Designing a minibinder against an ACT domain-containing protein

The target, from an ACT domain-containing protein of Pelorhabdus rhamnosifermentans, has this sequence: MKEQLCMIVENQPNVLLRVFRLLARYGLNVDSLSVISTPDRRLLEITLIAEEESVNQQLVKMLHKLIEVVEVKLTGNQVFQKI

The starting design is a 94-residue minibinder: MAKTKTLKLPGGDTITVTYNDDGTAPVEVVAKSKKDISNMAIFTAILENLEEELESLAFPGAEAVREFNGKTYRITIVHDKKKGTLTFRAEELN

Computed backbone of the complex, before any changes:
Amino acid sequence: MKEQLCMIVENQPNVLLRVFRLLARYGLNVDSLSVISTPDRRLLEITLIAEEESVNQQLVKMLHKLIEVVEVKLTGNQVFQKI
Amino acid sequence: MAKTKTLKLPGGDTITVTYNDDGTAPVEVVAKSKKDISNMAIFTAILENLEEELESLAFPGAEAVREFNGKTYRITIVHDKKKGTLTFRAEELN
Repeated sequence: MKEQLCMIVENQPNVLLRVFRLLARYGLNVDSLSVISTPDRRLLEITLIAEEESVNQQLVKMLHKLIEVVEVKLTGNQVFQKI
Repeated sequence: MAKTKTLKLPGGDTITVTYNDDGTAPVEVVAKSKKDISNMAIFTAILENLEEELESLAFPGAEAVREFNGKTYRITIVHDKKKGTLTFRAEELN
């Protein structure tokens, strides 16, 4: 069963790398991860798709500890975005 | 023309990324590892070491076949400069 996690982060220097490093420490088995900036380039929208067992509340709490993270959402029930 | 770059991971493991600079399909990412390397660790090493190349290429792509937790994955990286999206993907092959 796949789960989608979407996060909105402030577009600060190295923020994407900090997010990736945290996810890597968790050992997520990620199927897909996409990054898009907002038109004004103030925010990044990061969408990842992974096995449901890998996406849990502990991961969400850890992501929220990053200062740049504005929002983390689990979007349930696996409608994958086309890229 | 295929280009090759070797990236070092924590613990001394390496990955080698081969990609075409003309925007054609990715060629190969090869991981040389003494232990399991997660998909995210590979994505992170690529982002950390190839960020400028990923942003500058019109159609950058990298592809690898690697094992993690007894499963085999195909890894692709695509940058769509027109849409401004950067996508890292791992597709299970078995």

The site on the target combines a helical face, including Leu16, Leu17, Phe20, Arg21, Leu23 and Ala24, with a loop from Gly27 to Val30 and a strand from Asp31 to Ser37. The binder lays its first helix against the helical face and pairs its sixth strand with the target's strand. All structures and binding changes here come from computer predictions, and none was measured in the lab. Each mutant of the binder is compared with the parent sequence, the best design up to that point.

What does Ala2Ser/Thr16Val/Val30Leu/Asn39Ser do to the starting design? It comes out ahead in the prediction, and all four mutations are carried forward. Only position 39, in the first helix, meets the target. Asparagine there just grazes target Asn29 and Val30, whereas serine hydrogen-bonds through its backbone to Asn29 and also bonds to the backbone of Val30. A shorter polar side chain may fit better against this loop, though the three distant mutations could contribute.

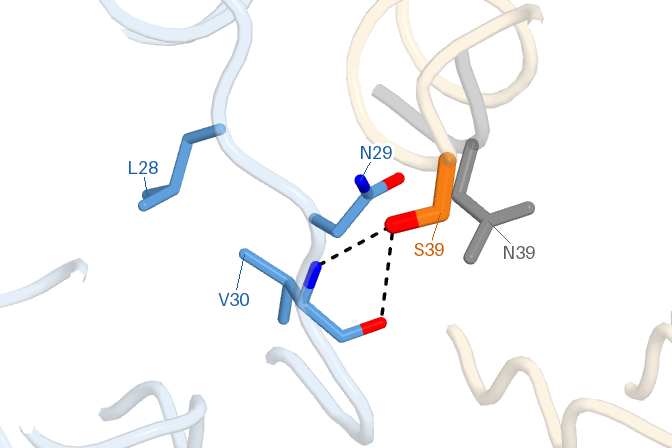
Asn39Ser beside target Leu28, Asn29 and Val30, with the old side chain in gray, the new one in orange and target residues in blue. Here and below, any dashes link polar atoms that lie close in one sampled model; only those that persist from model to model count as bonds in the text.

How does Ser38Gly/Lys83Ile/Gly84Ala fare? This mutant falls behind, and the parent sequence stays. Ala84 adds a backbone hydrogen bond with target Ser37, and binder Thr85 settles against target Ile36, which position 83 still only brushes. However, Gly38 gives up serine's packing on target Gly27, and binder Met40 loses its backbone bond with target Leu28. The losses at the loop may outweigh the gains along the strand.

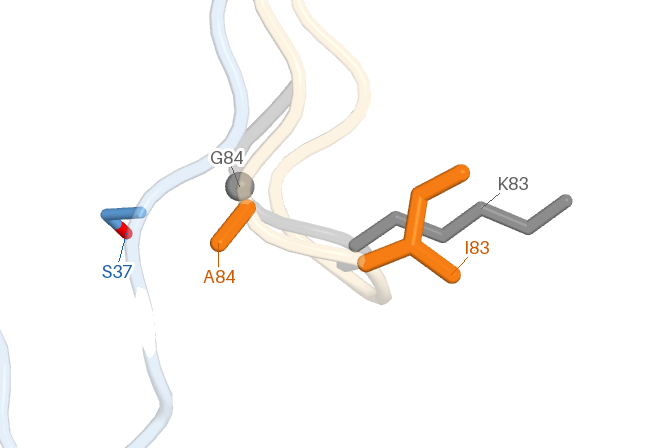
Gly84Ala and Lys83Ile, shown with target Ser37.

What happens with Ser39Asp/Phe88Trp/Arg89Tyr? The prediction puts it far behind, with no reliable placement on the target. In the parent sequence, Ser39 bonds to the target's loop, Phe88 rests on target Phe20 while its backbone pairs with Leu33, and Arg89 lies against target Ser32. A charge beside the loop or a larger ring at 88 could be disruptive, but their effects cannot be separated.

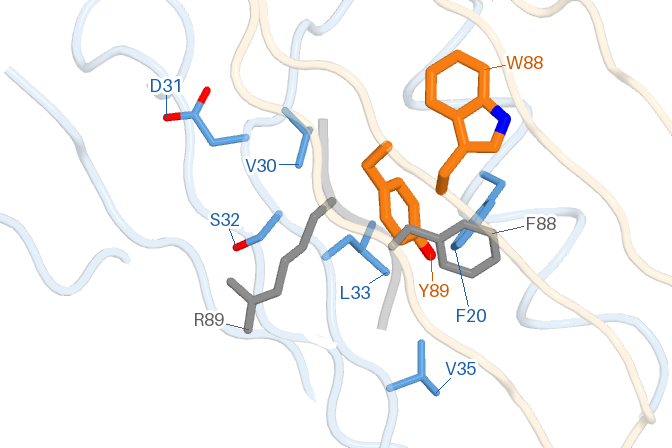
Phe88Trp and Arg89Tyr laid onto the earlier design's pose, with target Phe20, Val30, Ser32 and Leu33.

What about Phe43Leu on its own? It comes out behind. In the first helix, phenylalanine spans target Phe20 and Val30, while leucine reaches only Phe20. The hydrogen bond from binder Thr87 to target Ser34 also disappears. Leucine is still hydrophobic, so the likely shortcoming is its shape or reach toward Val30.

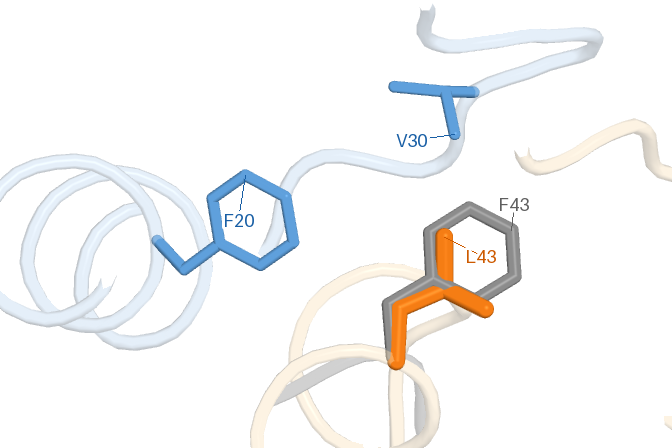
Phe43Leu next to target Phe20 and Val30.

Where does Thr44Phe/Thr85Tyr/Leu86Val/Phe88Tyr land? It ends up far behind, and the complex cannot be modelled with confidence. Binder Thr44 normally packs against target Phe20 and Arg21 and hydrogen-bonds to the backbone of Phe20, which a phenylalanine side chain cannot do. The other mutations alter the strand that pairs with target Leu33 and Val35, and Tyr88 would bring a hydroxyl into hydrophobic surroundings. Either region could be responsible.

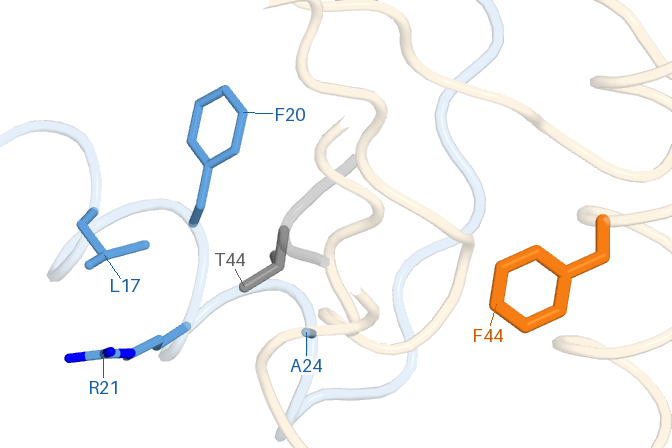
Thr44Phe laid onto the earlier design's pose, with target Leu17, Phe20, Arg21 and Ala24.

How does the prediction treat Met40Ile/Leu47Phe/Thr85Val? This mutant trails by a wide margin and has no dependable pose. Binder Met40 ordinarily nestles among target Phe20, Leu23, Ala24, Leu28, Val30 and Leu33, and binder Leu47 covers target Leu16, Leu17 and Phe20. Thr85 is peripheral. Both helix replacements remain hydrophobic, which suggests that shape matters here as well as oiliness.

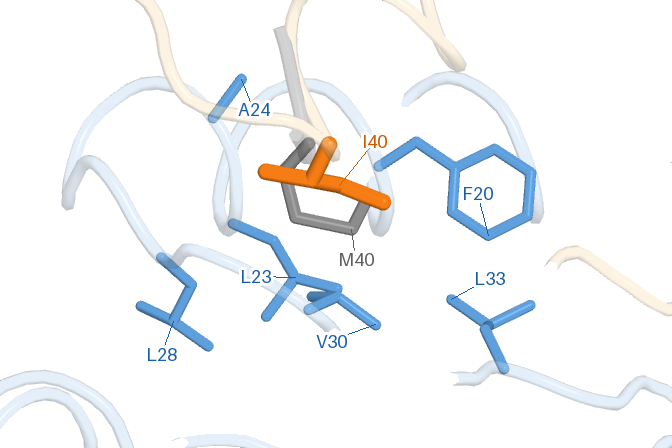
Met40Ile among target Phe20, Leu23, Ala24, Leu28, Val30 and Leu33.

What comes of Ala41Asp/Leu47Phe/Val78Thr/Ala90Val? It is far behind in the prediction, and its position on the target is uncertain. In the parent sequence, Ala41 only skims target Ala24, Val78 makes no lasting contact, and Ala90 pairs with target Asp31 through its backbone. Leu47Phe is shared with the previous mutant, so a ring crowding target Leu16, Leu17 and Phe20 is a reasonable suspect, though an unproven one.

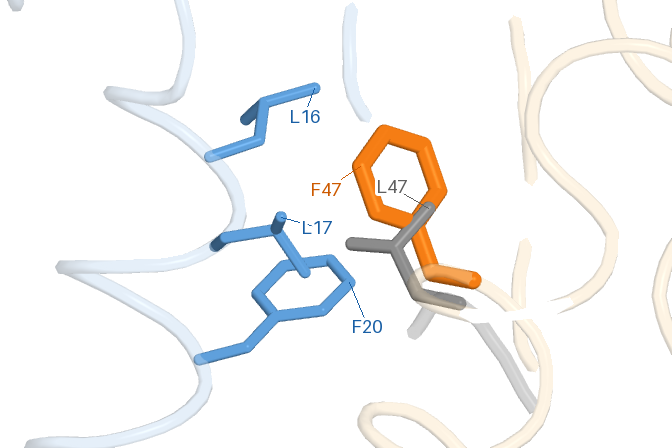
Leu47Phe facing target Leu16, Leu17 and Phe20.

What is the effect of Ala25Pro/Glu51Gln/Gly61Tyr/Ala90Asn? The mutant moves ahead and becomes the parent sequence. Gln51, in the first helix, now lightly touches target Asn14 and Leu17, and Asn90 keeps the backbone bond that alanine made with target Asp31. Positions 25 and 61 lie away from the interface. Such small contact changes do not explain the gain.

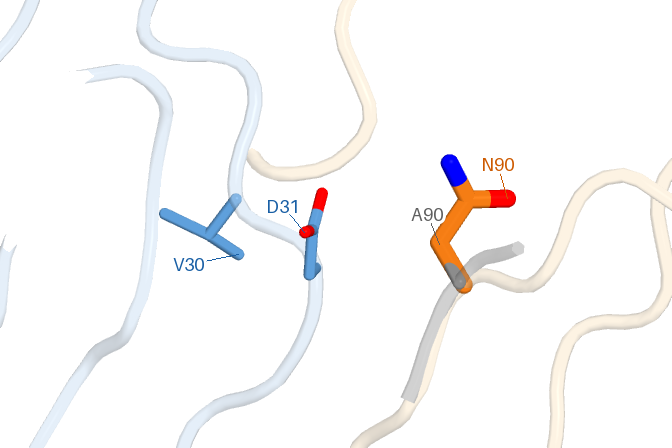
Ala90Asn beside target Val30 and Asp31.

How does Ala41Lys/Ala58Glu/Glu63Val compare? It comes out ahead, and all three mutations are kept. Lys41 packs against target Ala24, which alanine hardly reached. Lysine's long hydrocarbon stem can cover a small nonpolar patch while its charge stays in water. Still, the gain could also come from positions 58 and 63, although neither has a steady contact with the target.

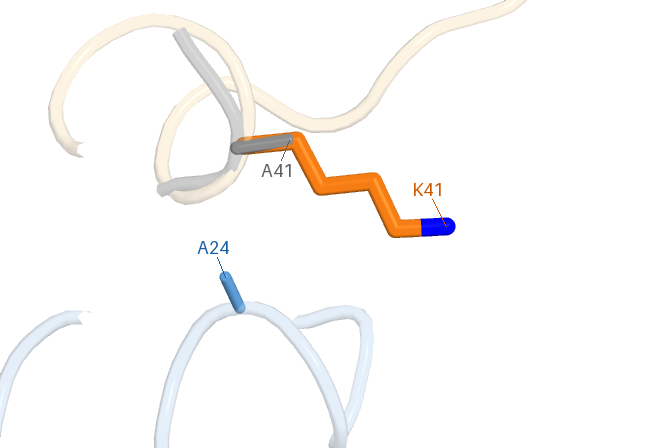
Ala41Lys next to target Ala24.

What does Thr85Trp change? The prediction is about level, so threonine stays. In the current parent sequence, Thr85 packs on target Ile36, while tryptophan merely grazes Val35 and Ile36. This strand position appears to have room for a large side chain without making use of it.

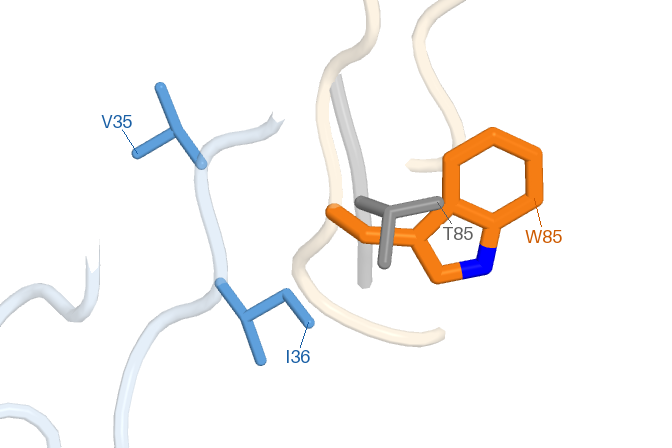
Thr85Trp alongside target Val35 and Ile36.

And Ser38Thr/Lys41Phe/Glu48Trp/Thr87Trp? It drops far behind. Trp48 still touches target Leu17 but cannot form glutamate's salt bridge with Arg21. Trp87 trades a hydrogen bond to target Ser34 for packing, and Phe41 scarcely meets target Ala24. Thr38 adds contact with target Leu28, yet binder Ser39 and Met40 lose their backbone bonds to target Asn29 and Leu28. The added bulk seems a poor exchange for these polar links.

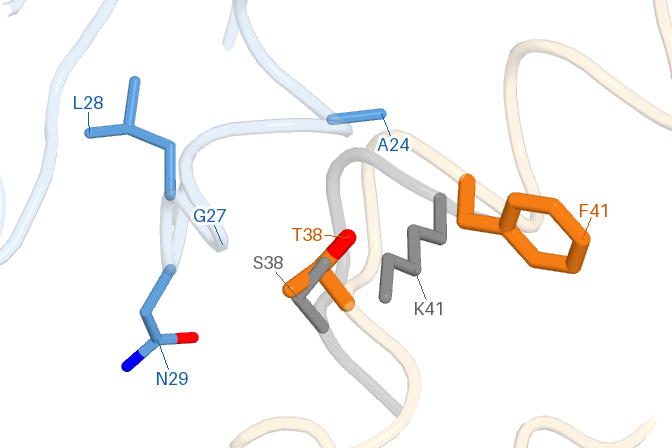
Ser38Thr and Lys41Phe with target Ala24, Gly27, Leu28 and Asn29.

What follows from Pro60Val alone? This mutant comes out ahead and is the new parent sequence. Neither residue at position 60, in the binder's fourth strand, contacts the target steadily, but binder Gly84 gains hydrogen bonds with target Ser37. Valine suits a strand better than proline, which lacks a backbone NH, so it may regularize the binder's sheet and indirectly extend the pairing.

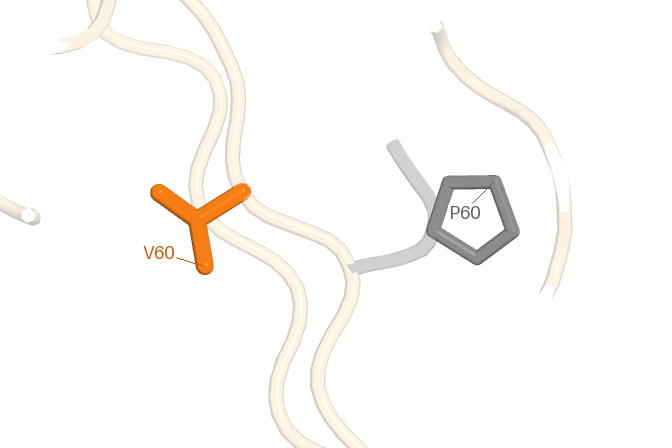
Pro60Val with the old binder laid onto the new pose, and no target residue close enough to be drawn.

How does Phe43Arg/Thr44Ile/Glu48His/Phe88Tyr turn out? It finishes far behind, with no trustworthy binding arrangement. In the parent sequence, Phe43, Thr44 and Phe88 all press on target Phe20, and Glu48 pairs with target Arg21. The mutant brings a charge and a hydroxyl into that hydrophobic cluster, and removes both the threonine hydroxyl and the negative charge. Any of these could be costly.

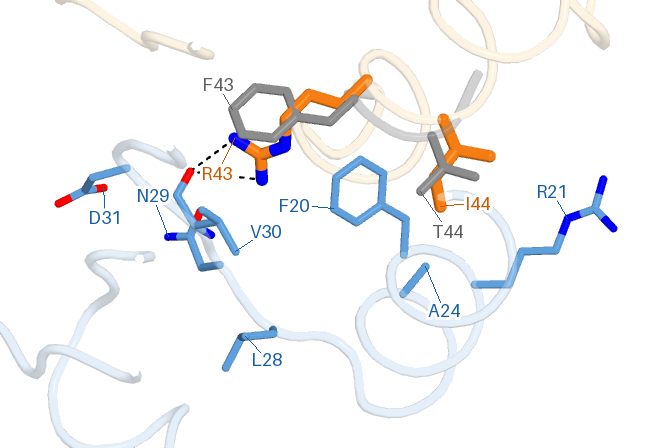
Thr44Ile and Phe43Arg near target Phe20, Arg21, Ala24 and Val30.

What does the prediction make of Ser38Ala/Lys41Leu/Gly84Val/Leu86Ile? It places the mutant far behind and finds no convincing pose. Ser38 and Lys41 had packed on target Gly27 and Ala24, while the backbones of Gly84 and Leu86 had bonded to target Ser37 and Val35. Branched residues usually suit strands, but valine may be too bulky where glycine approaches the target. The cause remains open.

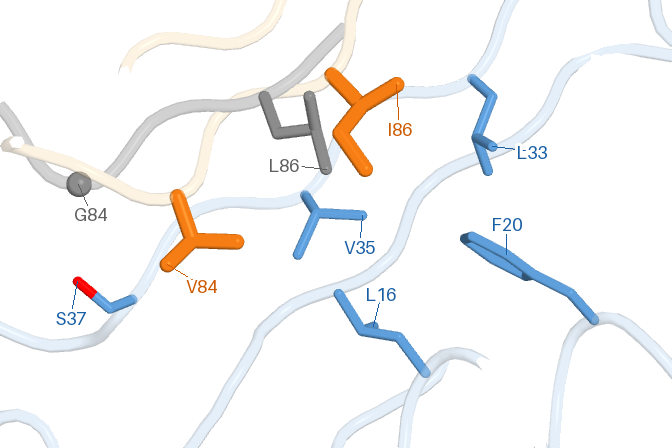
Gly84Val and Leu86Ile with target Leu16, Phe20, Leu33, Val35 and Ser37.

What happens with Ser38Gly/Thr44Trp/Gly84Leu/Phe88Met? The result is far behind the parent sequence. Trp44 spreads over target Leu17, Phe20, Arg21 and Ala24 but lacks threonine's hydrogen bond, and binder Glu48 loses both Leu17 and its salt bridge with Arg21. Leu84 touches target Ser37 without bonding to it, Met88 leaves target Phe20 for Val30 while keeping Leu33, and Gly38 only skims the target's loop. A large side chain can apparently add contacts while displacing those of its neighbors.

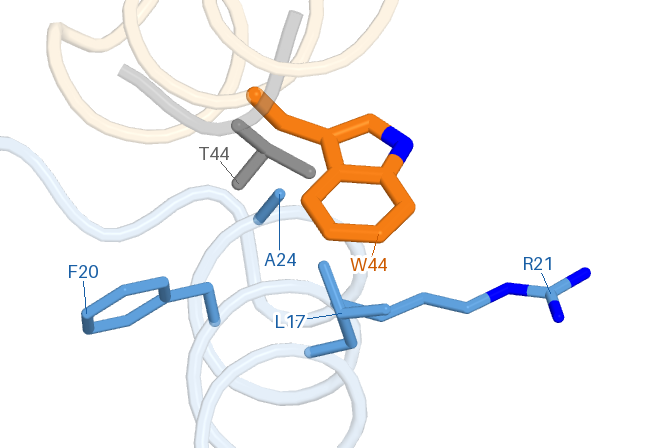
Thr44Trp against target Leu17, Phe20, Arg21 and Ala24.

Where does Lys41Ala/Phe43Met/Thr85Lys/Asn90Ala stand? It roughly ties in the prediction and is not adopted. Ala41 loosens the contact with target Ala24, Lys85 stays peripheral, and Ala90 keeps the backbone bond with target Asp31. Unless the effects cancel, Lys41 and Asn90 matter little in themselves. Met43 gives up target Phe20 but holds Val30, the reverse of leucine, hinting that Val30 is the more valuable contact for this position.

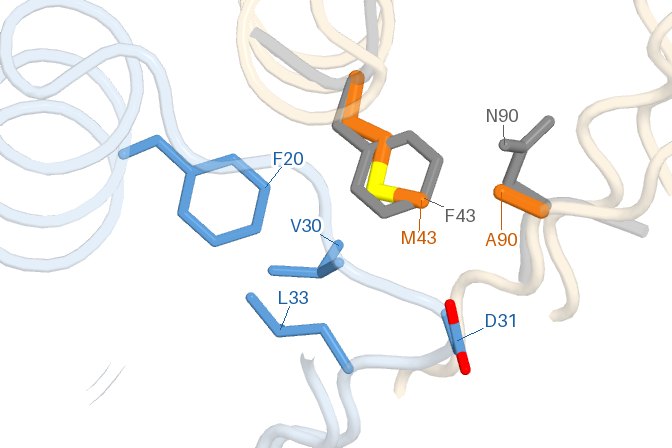
Phe43Met and Asn90Ala with target Phe20, Val30, Asp31 and Leu33.

How does Met40Ile/Thr44Ile/Thr87Val do? It comes out behind. Ile40 keeps target Phe20, Leu23 and Ala24 but loses Leu28, Val30 and Leu33, probably because it is shorter and more branched than methionine. Ile44 preserves threonine's packing without the hydrogen bond, and Val87 packs on target Ser34 as before. New bonds from binder Ser39 and Lys81 to target Asn29 and Arg41 do not seem to compensate. Since this mutant still docks, Met40Ile alone is unlikely to explain the earlier loss of a pose.

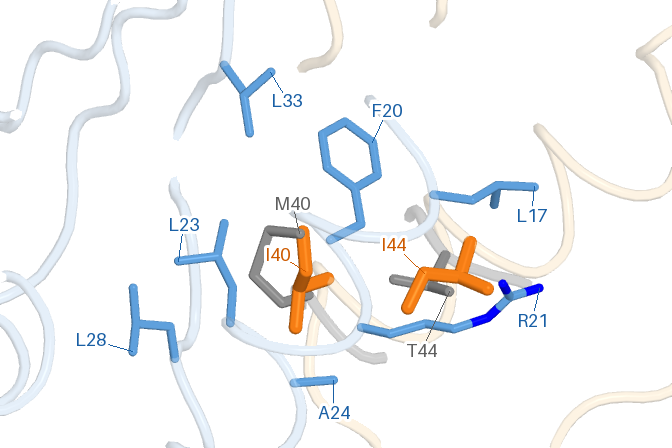
Met40Ile and Thr44Ile with target Phe20, Arg21, Leu23, Ala24, Leu28 and Leu33.

What about Met40Tyr/Glu48Ile/Lys81Arg? The prediction leaves it far behind. Tyr40 hydrogen-bonds to the backbone of target Phe20 but loses Leu28 and Leu33, and its binder neighbors Ser38 and Ser39 give up their hold on the target's loop. Ile48 touches target Arg21 with no salt bridge, and Arg81 loses a faint contact with target Arg41. The rigid ring may push the helix off the loop, adding to the cost of the missing charge.

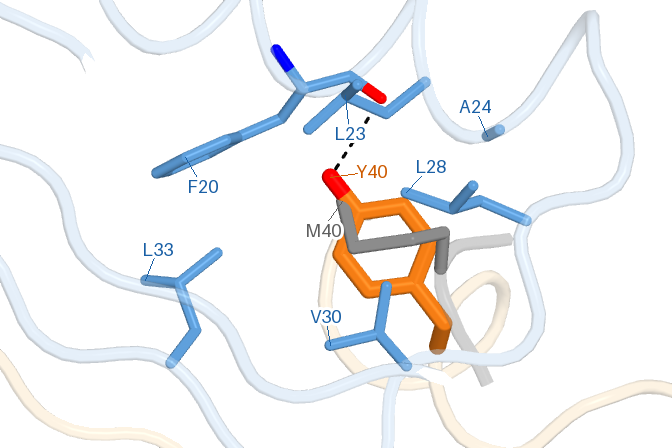
Met40Tyr among target Phe20, Leu23, Ala24, Leu28, Val30 and Leu33.

The best design overall is the parent sequence established by Pro60Val. It carries Ala2Ser/Thr16Val/Ala25Pro/Val30Leu/Asn39Ser/Ala41Lys/Glu51Gln/Ala58Glu/Pro60Val/Gly61Tyr/Glu63Val/Ala90Asn and comes out far ahead of the starting design, with a confidently predicted interface.

Its sequence is: MSKTKTLKLPGGDTIVVTYNDDGTPPVEVLAKSKKDISSMKIFTAILENLQEELESLEFVYAVAVREFNGKTYRITIVHDKKKGTLTFRNEELN

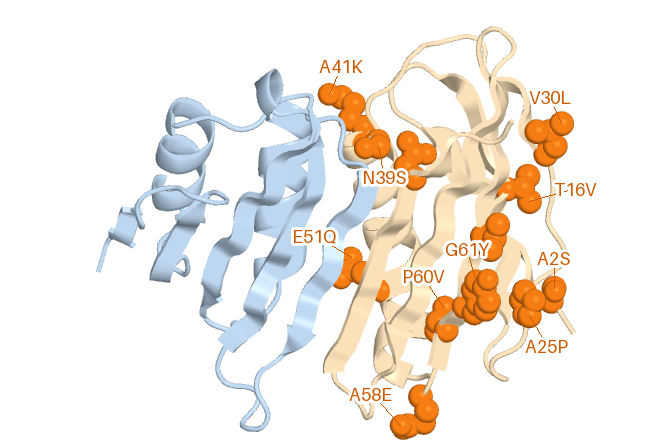
The final complex, with the target in pale blue, the binder in pale orange and side chains that differ from the start as orange spheres.

The predictions favor a closely fitted hydrophobic cluster around target Phe20. On the binder, that means a long, flexible methionine at 40, leucine at 47, phenylalanine at 88, and a residue at 43 that reaches target Val30, such as phenylalanine or perhaps methionine. Polar links surround the cluster: Ser39 bonds to the target's loop with Ser38 packed beside it, Thr44 bonds to the backbone of target Phe20, and Glu48 pairs with target Arg21. Binder positions 84, 86, 88 and 90 pair with the target's strand through their backbones, with glycine favored at 84 and valine preferred to proline at the distant position 60. Positions 41, 85 and 90 appear more forgiving of side-chain changes.

The predictions argue against new aromatic rings at binder positions 40, 44 and 47, a larger or more polar ring at 88, bulk at 84, and loss of the negative charge at 48. Those warnings all come from mutants with several changes, so they are less certain than the evidence against leucine at 43 and for valine at 60.